# Redesigning a nanobody against a phage VRR-NUC protein

The target is a VRR-NUC domain containing protein from an uncultured Caudovirales phage.

Target sequence: MTPEGLVKKTIKAMLSHHKVYYTMPLGAGFGVAGVPDFLCCVDGVFLAVEAKAGKGKTTALQDRQLAAIQAAGGHALVIREKNINELEEKLIWIKQNSTALRR

Starting nanobody, numbered sequentially along the chain: QVQLAETGGGLVQPGGARTLSCAASESKSSDQINGWYRQAPGKPRELVAEIGLGDFIIYGDSLKGRFTISRDNAANTVNLQMNNLAPEDTALYYCNAEFSDESDDNQYWGQGTQVTVSS

Every structure and every shift in binding described here comes from computation, not from measurement.

## 1. F56M+E98W

The starting nanobody is our first reference. Its Phe56, in CDR2, rests against the target's Ala13, Met14, His17 and Glu88, while its Glu98, in CDR3, forms a salt bridge with the target's Lys9. True or false: F56M+E98W is predicted to cost the binder some of its binding?

True, and the loss is large. The variant cannot be placed on the target with confidence, so there are no new contacts to read. An aromatic ring and a charge pair disappear together, and either could be responsible.

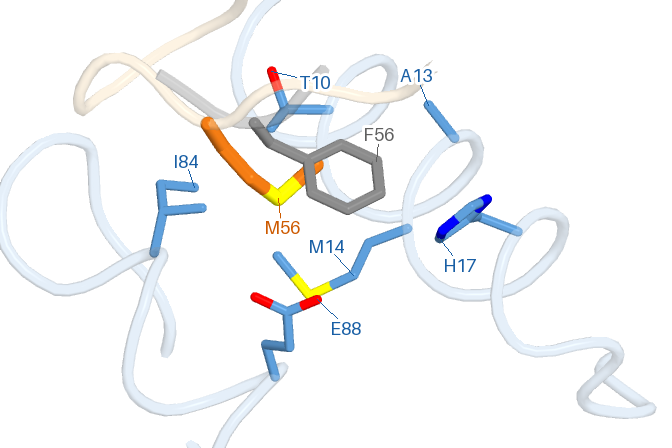
F56M beside the target's Ala13, Met14, His17 and Glu88, with the old side chain gray, the new one orange and target residues blue. In every panel, a dashed line is a polar contact in that particular model; a bond that most other predictions lack is treated as absent in the text.

## 2. F56I+N106I

This variant pairs a branched side chain at position 56 with a change at Asn106, a CDR3 residue that only grazes the target's Met1. Does F56I+N106I gain or lose predicted affinity?

It loses a great deal, and again the binding geometry is uncertain. Both variants so far remove Phe56, which casts suspicion on that change without isolating it.

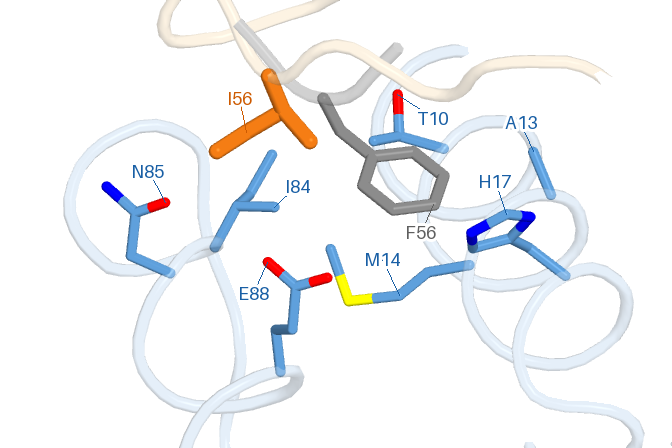
F56I with the target's Ala13, Met14, His17, Ile84 and Glu88.

## 3. E50L

The binder's Glu50, in CDR2, lightly brushes the target's Lys9. Is there any predicted benefit from E50L?

None; it is a liability. Leu50 makes no lasting contact. The binder's Phe56 picks up the target's Ile84 and its Glu102 gains a backbone hydrogen bond with Met1, but CDR2 loses packing against Thr10 and Ala13 and a hydrogen bond to Asn85. An acid near a lysine may help position the binder even without close contact.

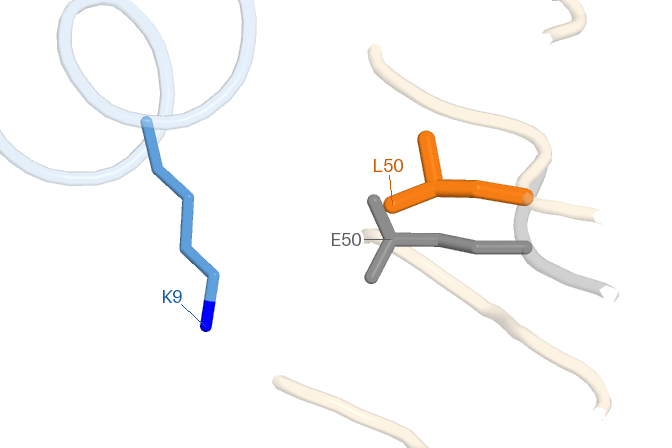
E50L and the target's Lys9.

## 4. G52L

Gly52, also in CDR2, has no side chain and just reaches the target's Thr10. Does predicted binding survive G52L intact?

Yes, and it improves greatly. Leu52 lies against Thr10, and the binder's Glu50 now forms a salt bridge with the target's Lys9, although its Ile58 lets go of His17. Leucine probably fills an empty space against the helix, where threonine's methyl group offers a nonpolar partner. This variant becomes the reference.

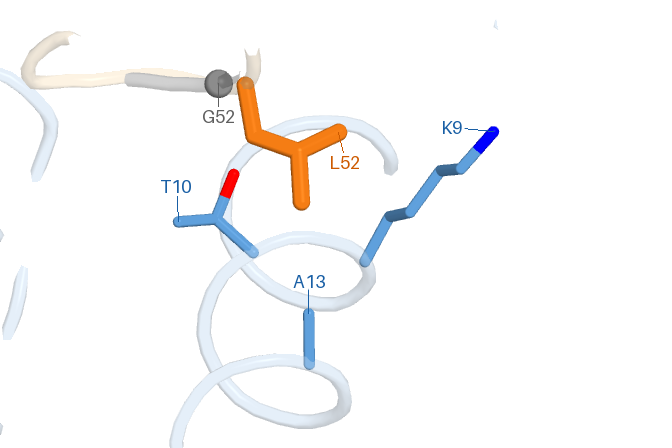
G52L facing the target's Lys9, Thr10 and Ala13.

## 5. S100G

In CDR3, Ser100 sits against the target's helical Pro3 and Leu6. How does predicted binding shift, if at all, with S100G?

It shifts sharply downward. Gly100 keeps no regular contact, the binder's Ile33 loses the target's Leu6, and its Gly54 loses the hydrogen bond to Asn85. In this loop sequence, removing the side chain seems to give up packing with nothing in return.

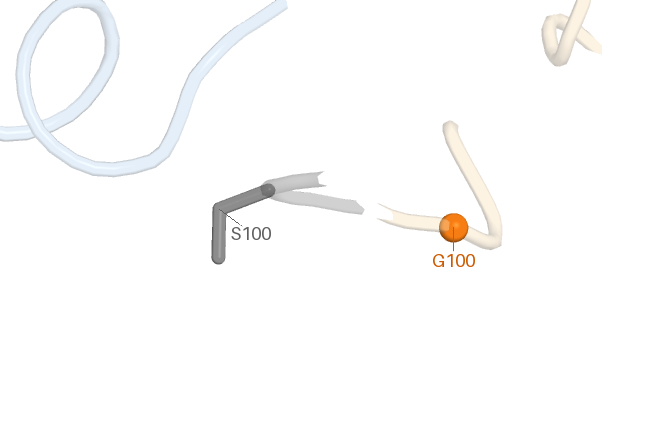
S100G, with the old binder laid onto the new pose and no target residue near enough to draw.

## 6. S100G+D101S

The same change now comes with one at the binder's Asp101, which skims the target's Met1, Thr2 and Pro3. Would you classify S100G+D101S as affinity-enhancing, affinity-reducing or neutral in the prediction?

It is affinity-enhancing. Ser101 makes a backbone-to-backbone hydrogen bond with Met1, and Gly100 lightly touches Met1, Thr2, Pro3 and Leu6. Only D101S separates this variant from the last, so it makes the difference when glycine is at 100. A flexible glycine beside a small, uncharged serine may let the loop approach the start of the target chain. Both changes enter the reference.

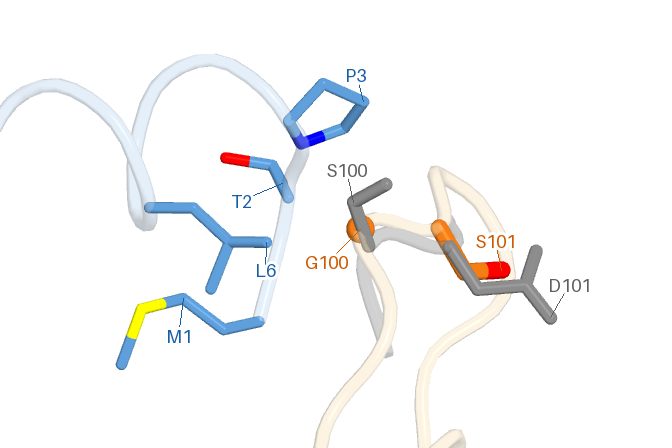
S100G+D101S beside the target's Met1, Thr2, Pro3 and Leu6.

## 7. S30D+N106G

Neither Ser30 in CDR1 nor Asn106 in CDR3 has a lasting contact with the target in the reference. True or false: S30D+N106G is expected to weaken binding?

False; predicted binding improves. Neither new residue makes a lasting contact either, but the binder's Asp104 gains a hydrogen bond to the backbone of the target's Met1. The effect is presumably indirect, perhaps through loop shape, and cannot be assigned to one change. Both are carried forward in the new reference.

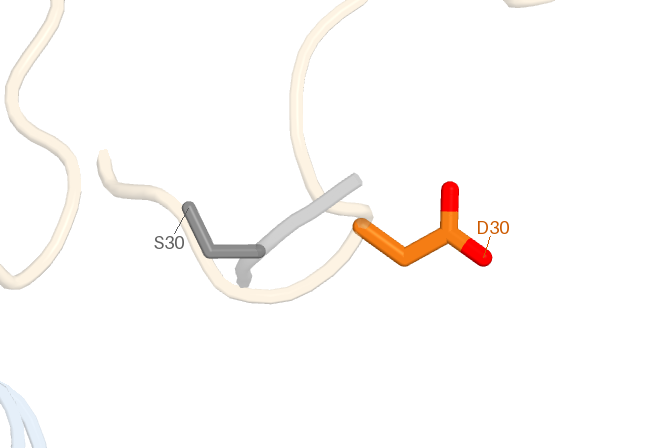
S30D, with the old binder laid onto the new pose and no target residue within drawing range.

## 8. F56Y+G100I

The binder's Phe56 still covers the target's Ala13, Met14, His17 and Glu88, and its Gly100 hovers by the first residues of the target chain. Does F56Y+G100I raise or lower predicted affinity?

It lowers it greatly. Tyr56 hydrogen-bonds to Glu88 and keeps Met14, but no longer packs against Ala13 or His17. Ile100 meets Pro3 and Leu6, while the binder's Asp31 parts from the target's Glu81. The hydroxyl may displace the ring, or isoleucine may crowd CDR3; this pair cannot tell us which.

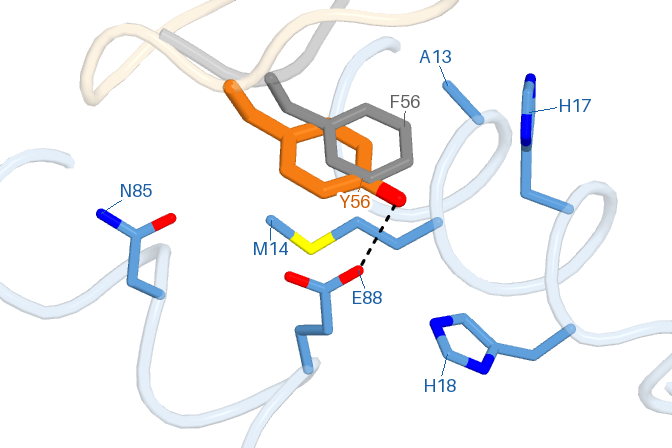
F56Y among the target's Ala13, Met14, His17, Asn85 and Glu88.

## 9. I58V

Ile58, in CDR2, now has only a glancing contact with the target's Ala13. Does I58V bring any predicted benefit?

It brings neither benefit nor harm. Val58 brushes Ala13 in the same way, suggesting that isoleucine's extra carbon does little here. The reference keeps Ile58.

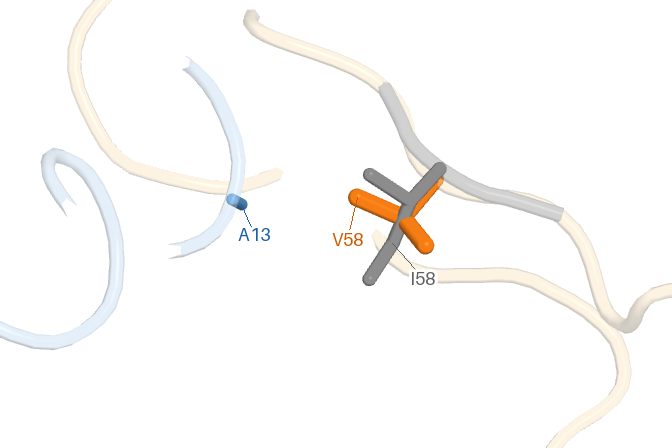
I58V next to the target's Ala13.

## 10. L53V+S101A

Leu53, in CDR2, nestles among the target's Leu6, Val7, Thr10 and Ile84, and its backbone hydrogen-bonds to Thr10. The binder's Ser101 holds the backbone of the target's Met1. Does modelled binding come through L53V+S101A intact?

No, it weakens. Ala101 keeps the backbone bond. Val53 retains Leu6 and Thr10 but trades Val7 and Ile84 for Glu81, and the binder's links to the target's Lys9 through Glu50 and Asn85 through Gly54 break. Valine may be too short for this hydrophobic patch, though S101A could contribute.

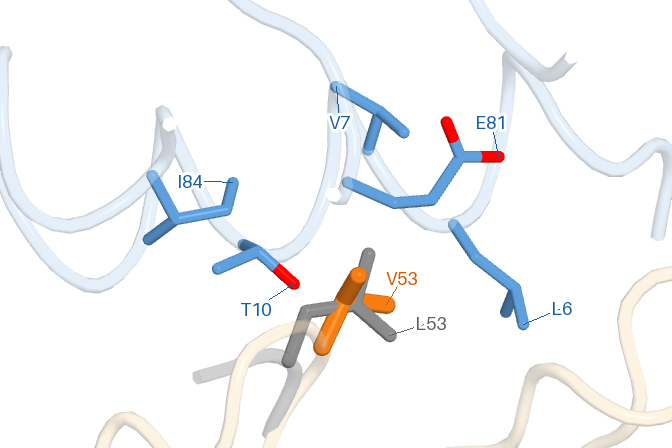
L53V with the target's Leu6, Val7, Thr10, Glu81 and Ile84.

## 11. G100L

The binder's Gly100 makes only light contact with the target's Met1, Thr2, Pro3 and Leu6. Which way, if either, does G100L move predicted binding?

It moves far downward. Leu100 presses against Pro3, Leu6 and Glu81, but the binder's Ser101 and Asp104 both lose their hydrogen bonds to Met1, and its Ile33 leaves the target's Lys9. The added bulk probably pushes the loop out of position, costing more than the new packing supplies.

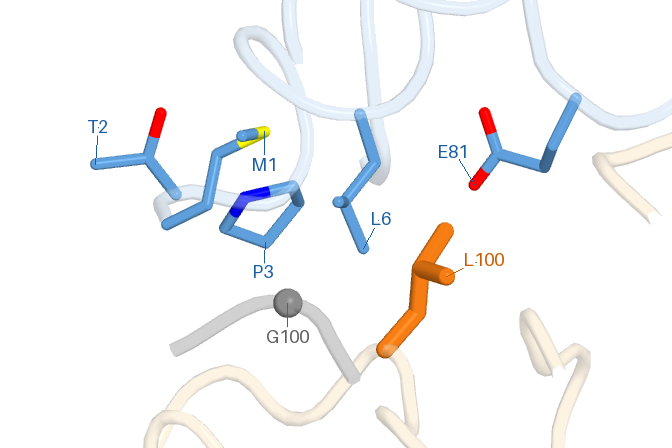
G100L beside the target's Met1, Thr2, Pro3, Leu6 and Glu81.

## 12. I57A

Ile57 follows Phe56 in CDR2 but does not consistently touch the target. Is I57A predicted to enhance affinity, reduce it or leave it alone?

It is about neutral, and is not kept. Ala57 also stays clear of the target. The hydrogen bond from the binder's Gly54 to the target's Asn85 disappears at no evident cost, so that bond may be dispensable.

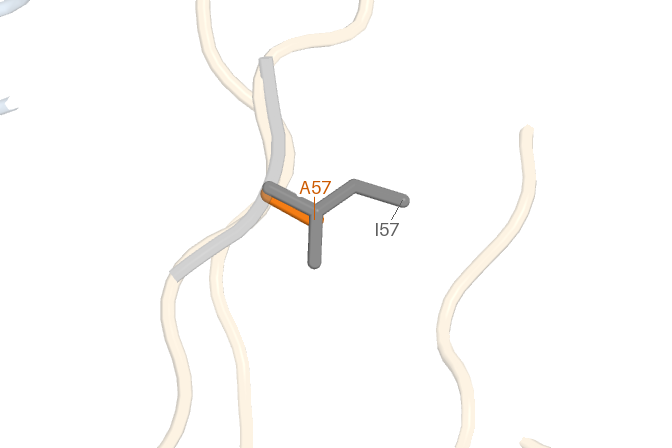
I57A, with no target residue close enough to show.

## 13. G54N+D104G

The binder's Gly54 uses its backbone to hydrogen-bond to the target's Asn85, and its Asp104 bonds to the backbone of the target's Met1. True or false: G54N+D104G gives up some predicted binding?

True, binding is lost. Asn54 leans against Ile84 instead, and Gly104 reaches Met1 through its own backbone. The binder's Leu52 and Ile58 even gain packing against the target's Ala13. Position 54 may need glycine's backbone freedom, or Asp104 may be the better partner for Met1, but the contacts do not settle it.

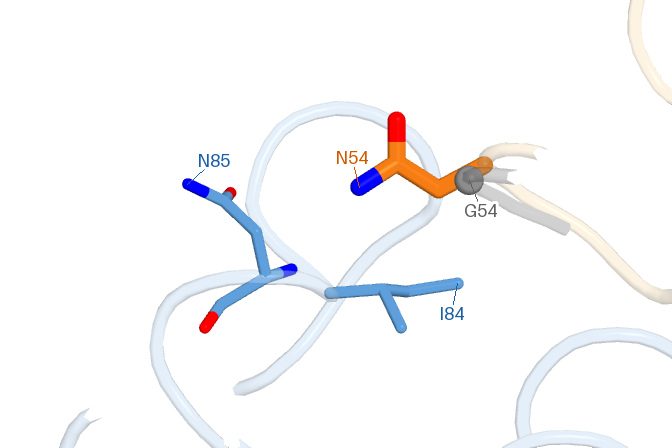
G54N near the target's Ile84 and Asn85.

## 14. S103D

Ser103 lies between the CDR3 residues that hold the target's Met1, yet has no persistent contact itself. Does S103D gain or lose computed affinity?

Neither; it is essentially unchanged. Asp103 also stays off the target, probably leaving its charge in the solvent. The reference keeps serine.

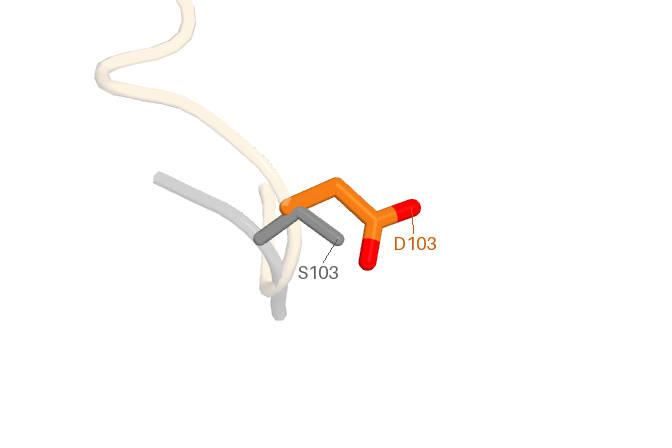
S103D, with no target residue near enough to appear.

## 15. L52I+G100M

The binder's Leu52 rests against the target's Thr10, and its Gly100 skims the start of the target chain. Is any benefit predicted from L52I+G100M?

None; the pair is a heavy liability. Ile52 still meets Thr10, and Met100 lies against Met1 and Leu6. Some packing is gained elsewhere, but the binder's Leu53, Gly54 and Ser101 lose their backbone hydrogen bonds to the target. Crowding at position 100 would fit the G100L result, though isoleucine's branching may also disturb CDR2.

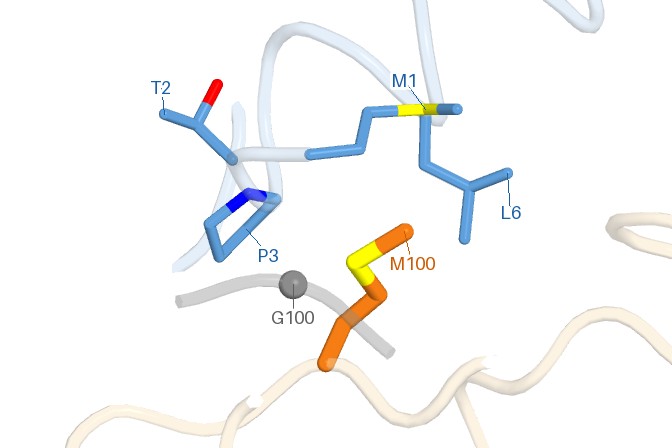
G100M with the target's Met1, Thr2, Pro3 and Leu6.

## 16. L53V+G100N

This variant shortens the binder's Leu53, which spans the target's Leu6, Val7, Thr10 and Ile84, and puts a polar side chain on the lightly touching Gly100. Does predicted binding survive L53V+G100N?

No, it weakens greatly. Val53 loses Val7 and picks up Glu81. Asn100 hydrogen-bonds to the backbone of the target's Thr2 and Pro3, but the binder's Ser101 releases Met1, and its Glu50 salt bridge and Gly54 hydrogen bond also go. The new bonds seem to come at the price of the existing fit, with neither change isolated as the cause.

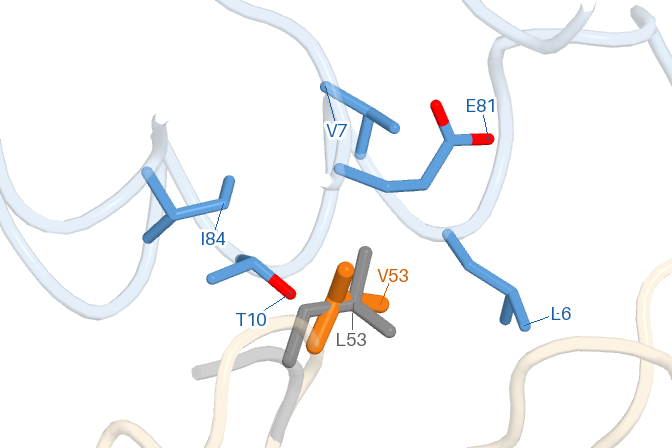
L53V against the target's Leu6, Val7, Thr10, Glu81 and Ile84.

## 17. G100N+S101H

Here both small CDR3 residues are enlarged: Gly100, which grazes the target's first residues, and Ser101, which bonds to the backbone of Met1. How does G100N+S101H shift predicted binding, if at all?

It shifts downward. Asn100 hydrogen-bonds to the backbone of the target's Pro3 and touches Leu6, but His101 has no stable contact and the binder's Asp104 loses Met1 too. Larger residues here again appear to loosen the hold on Met1.

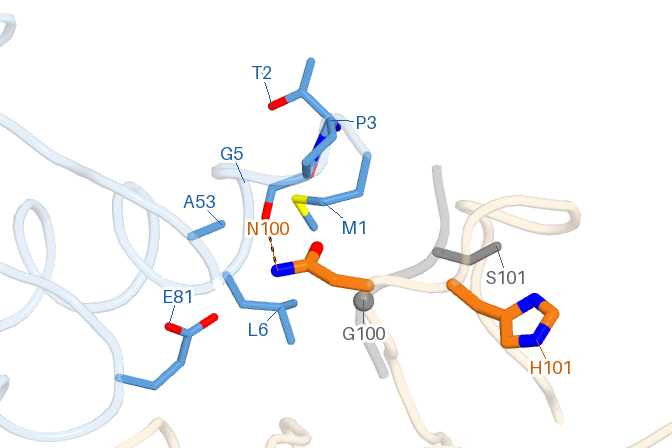
G100N+S101H near the target's Met1, Thr2, Pro3, Leu6 and Glu81.

## 18. F56S

The binder's Phe56, lying across the target's Ala13, Met14, His17 and Glu88, is now changed on its own. Would you class F56S as enhancing, reducing or neutral for predicted affinity?

It is strongly affinity-reducing. Ser56 only brushes Met14, Asn85 and Glu88. The binder's Leu52 and Ile58 gain packing nearby, but its Glu50 salt bridge and the backbone bonds from Leu53 and Gly54 are lost. A small polar side chain probably cannot cover the surface that the ring did.

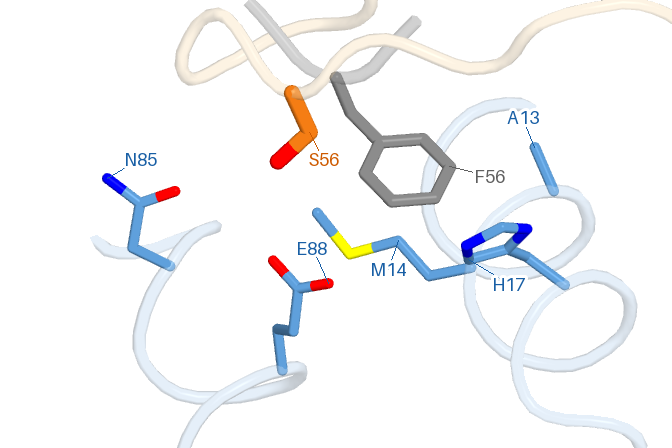
F56S facing the target's Ala13, Met14, His17, Asn85 and Glu88.

## 19. F56I

Isoleucine offers a hydrophobic replacement for Phe56 at the same patch, this time without a second change. True or false: F56I costs the binder predicted affinity?

True, and by a wide margin. Ile56 packs only against the target's Asn85. The binder's Leu52 and Ile58 again gain contacts, while Asp31 leaves the target's Glu81, Glu50 loses its salt bridge and Leu53 its bond to Thr10. Hydrophobicity alone appears insufficient; the site seems to need a broad, flat ring.

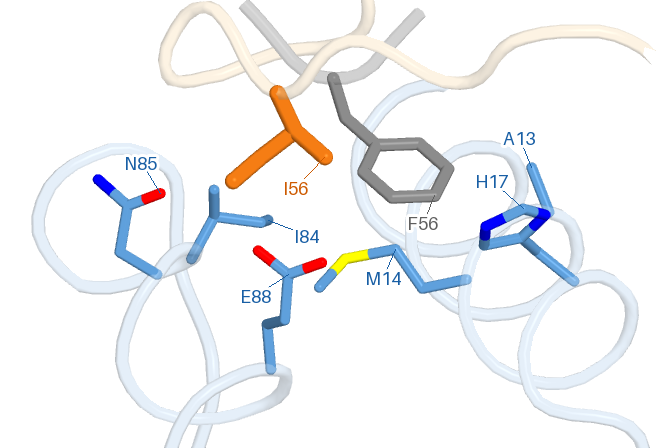
F56I among the target's Ala13, Met14, His17, Ile84, Asn85 and Glu88.

## What this target wants from a binder

The best design is variant 7, which carries S30D+G52L+S100G+D101S+N106G. It is predicted to bind far better than the starting nanobody, and its modelled interface is confident.

Final sequence: QVQLAETGGGLVQPGGARTLSCAASESKSDDQINGWYRQAPGKPRELVAEILLGDFIIYGDSLKGRFTISRDNAANTVNLQMNNLAPEDTALYYCNAEFGSESDDGQYWGQGTQVTVSS

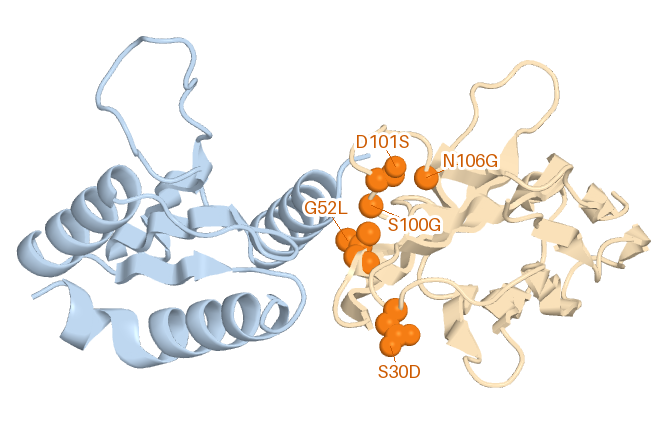
The final complex, with the target pale blue, the binder pale orange and the side chains that differ from the start as orange spheres.

The predictions favor a hydrophobic CDR2 laid against the target's helices. The binder's Phe56 covers Ala13, Met14, His17 and Glu88, and every variant that replaces it fares much worse. Leucine at 52 supplies packing against the target's Thr10. Leucine at 53 reaches Leu6, Val7 and Ile84 and is best kept, although valine appears there only alongside other changes.

Around this core, the predictions favor an acid at binder position 50 to pair with the target's Lys9. The binder's Ile33 lies against Leu6 and Lys9, and its Glu98, originally the salt-bridge partner of Lys9, ends up against Met1 and Leu6.

In CDR3 they favor small residues that allow hydrogen bonds to the backbone of the target's Met1: Gly100 together with Ser101, supported by Asp104. Asp30 and Gly106 help as a pair, apparently indirectly, while positions 57, 58 and 103 tolerate the changes tried.

The predictions argue against removing the ring at 56 or the charge at 50, placing Gly100 beside Asp101, and putting a bulky side chain at 100. A new contact at one position is of little use if it disturbs the fit around it.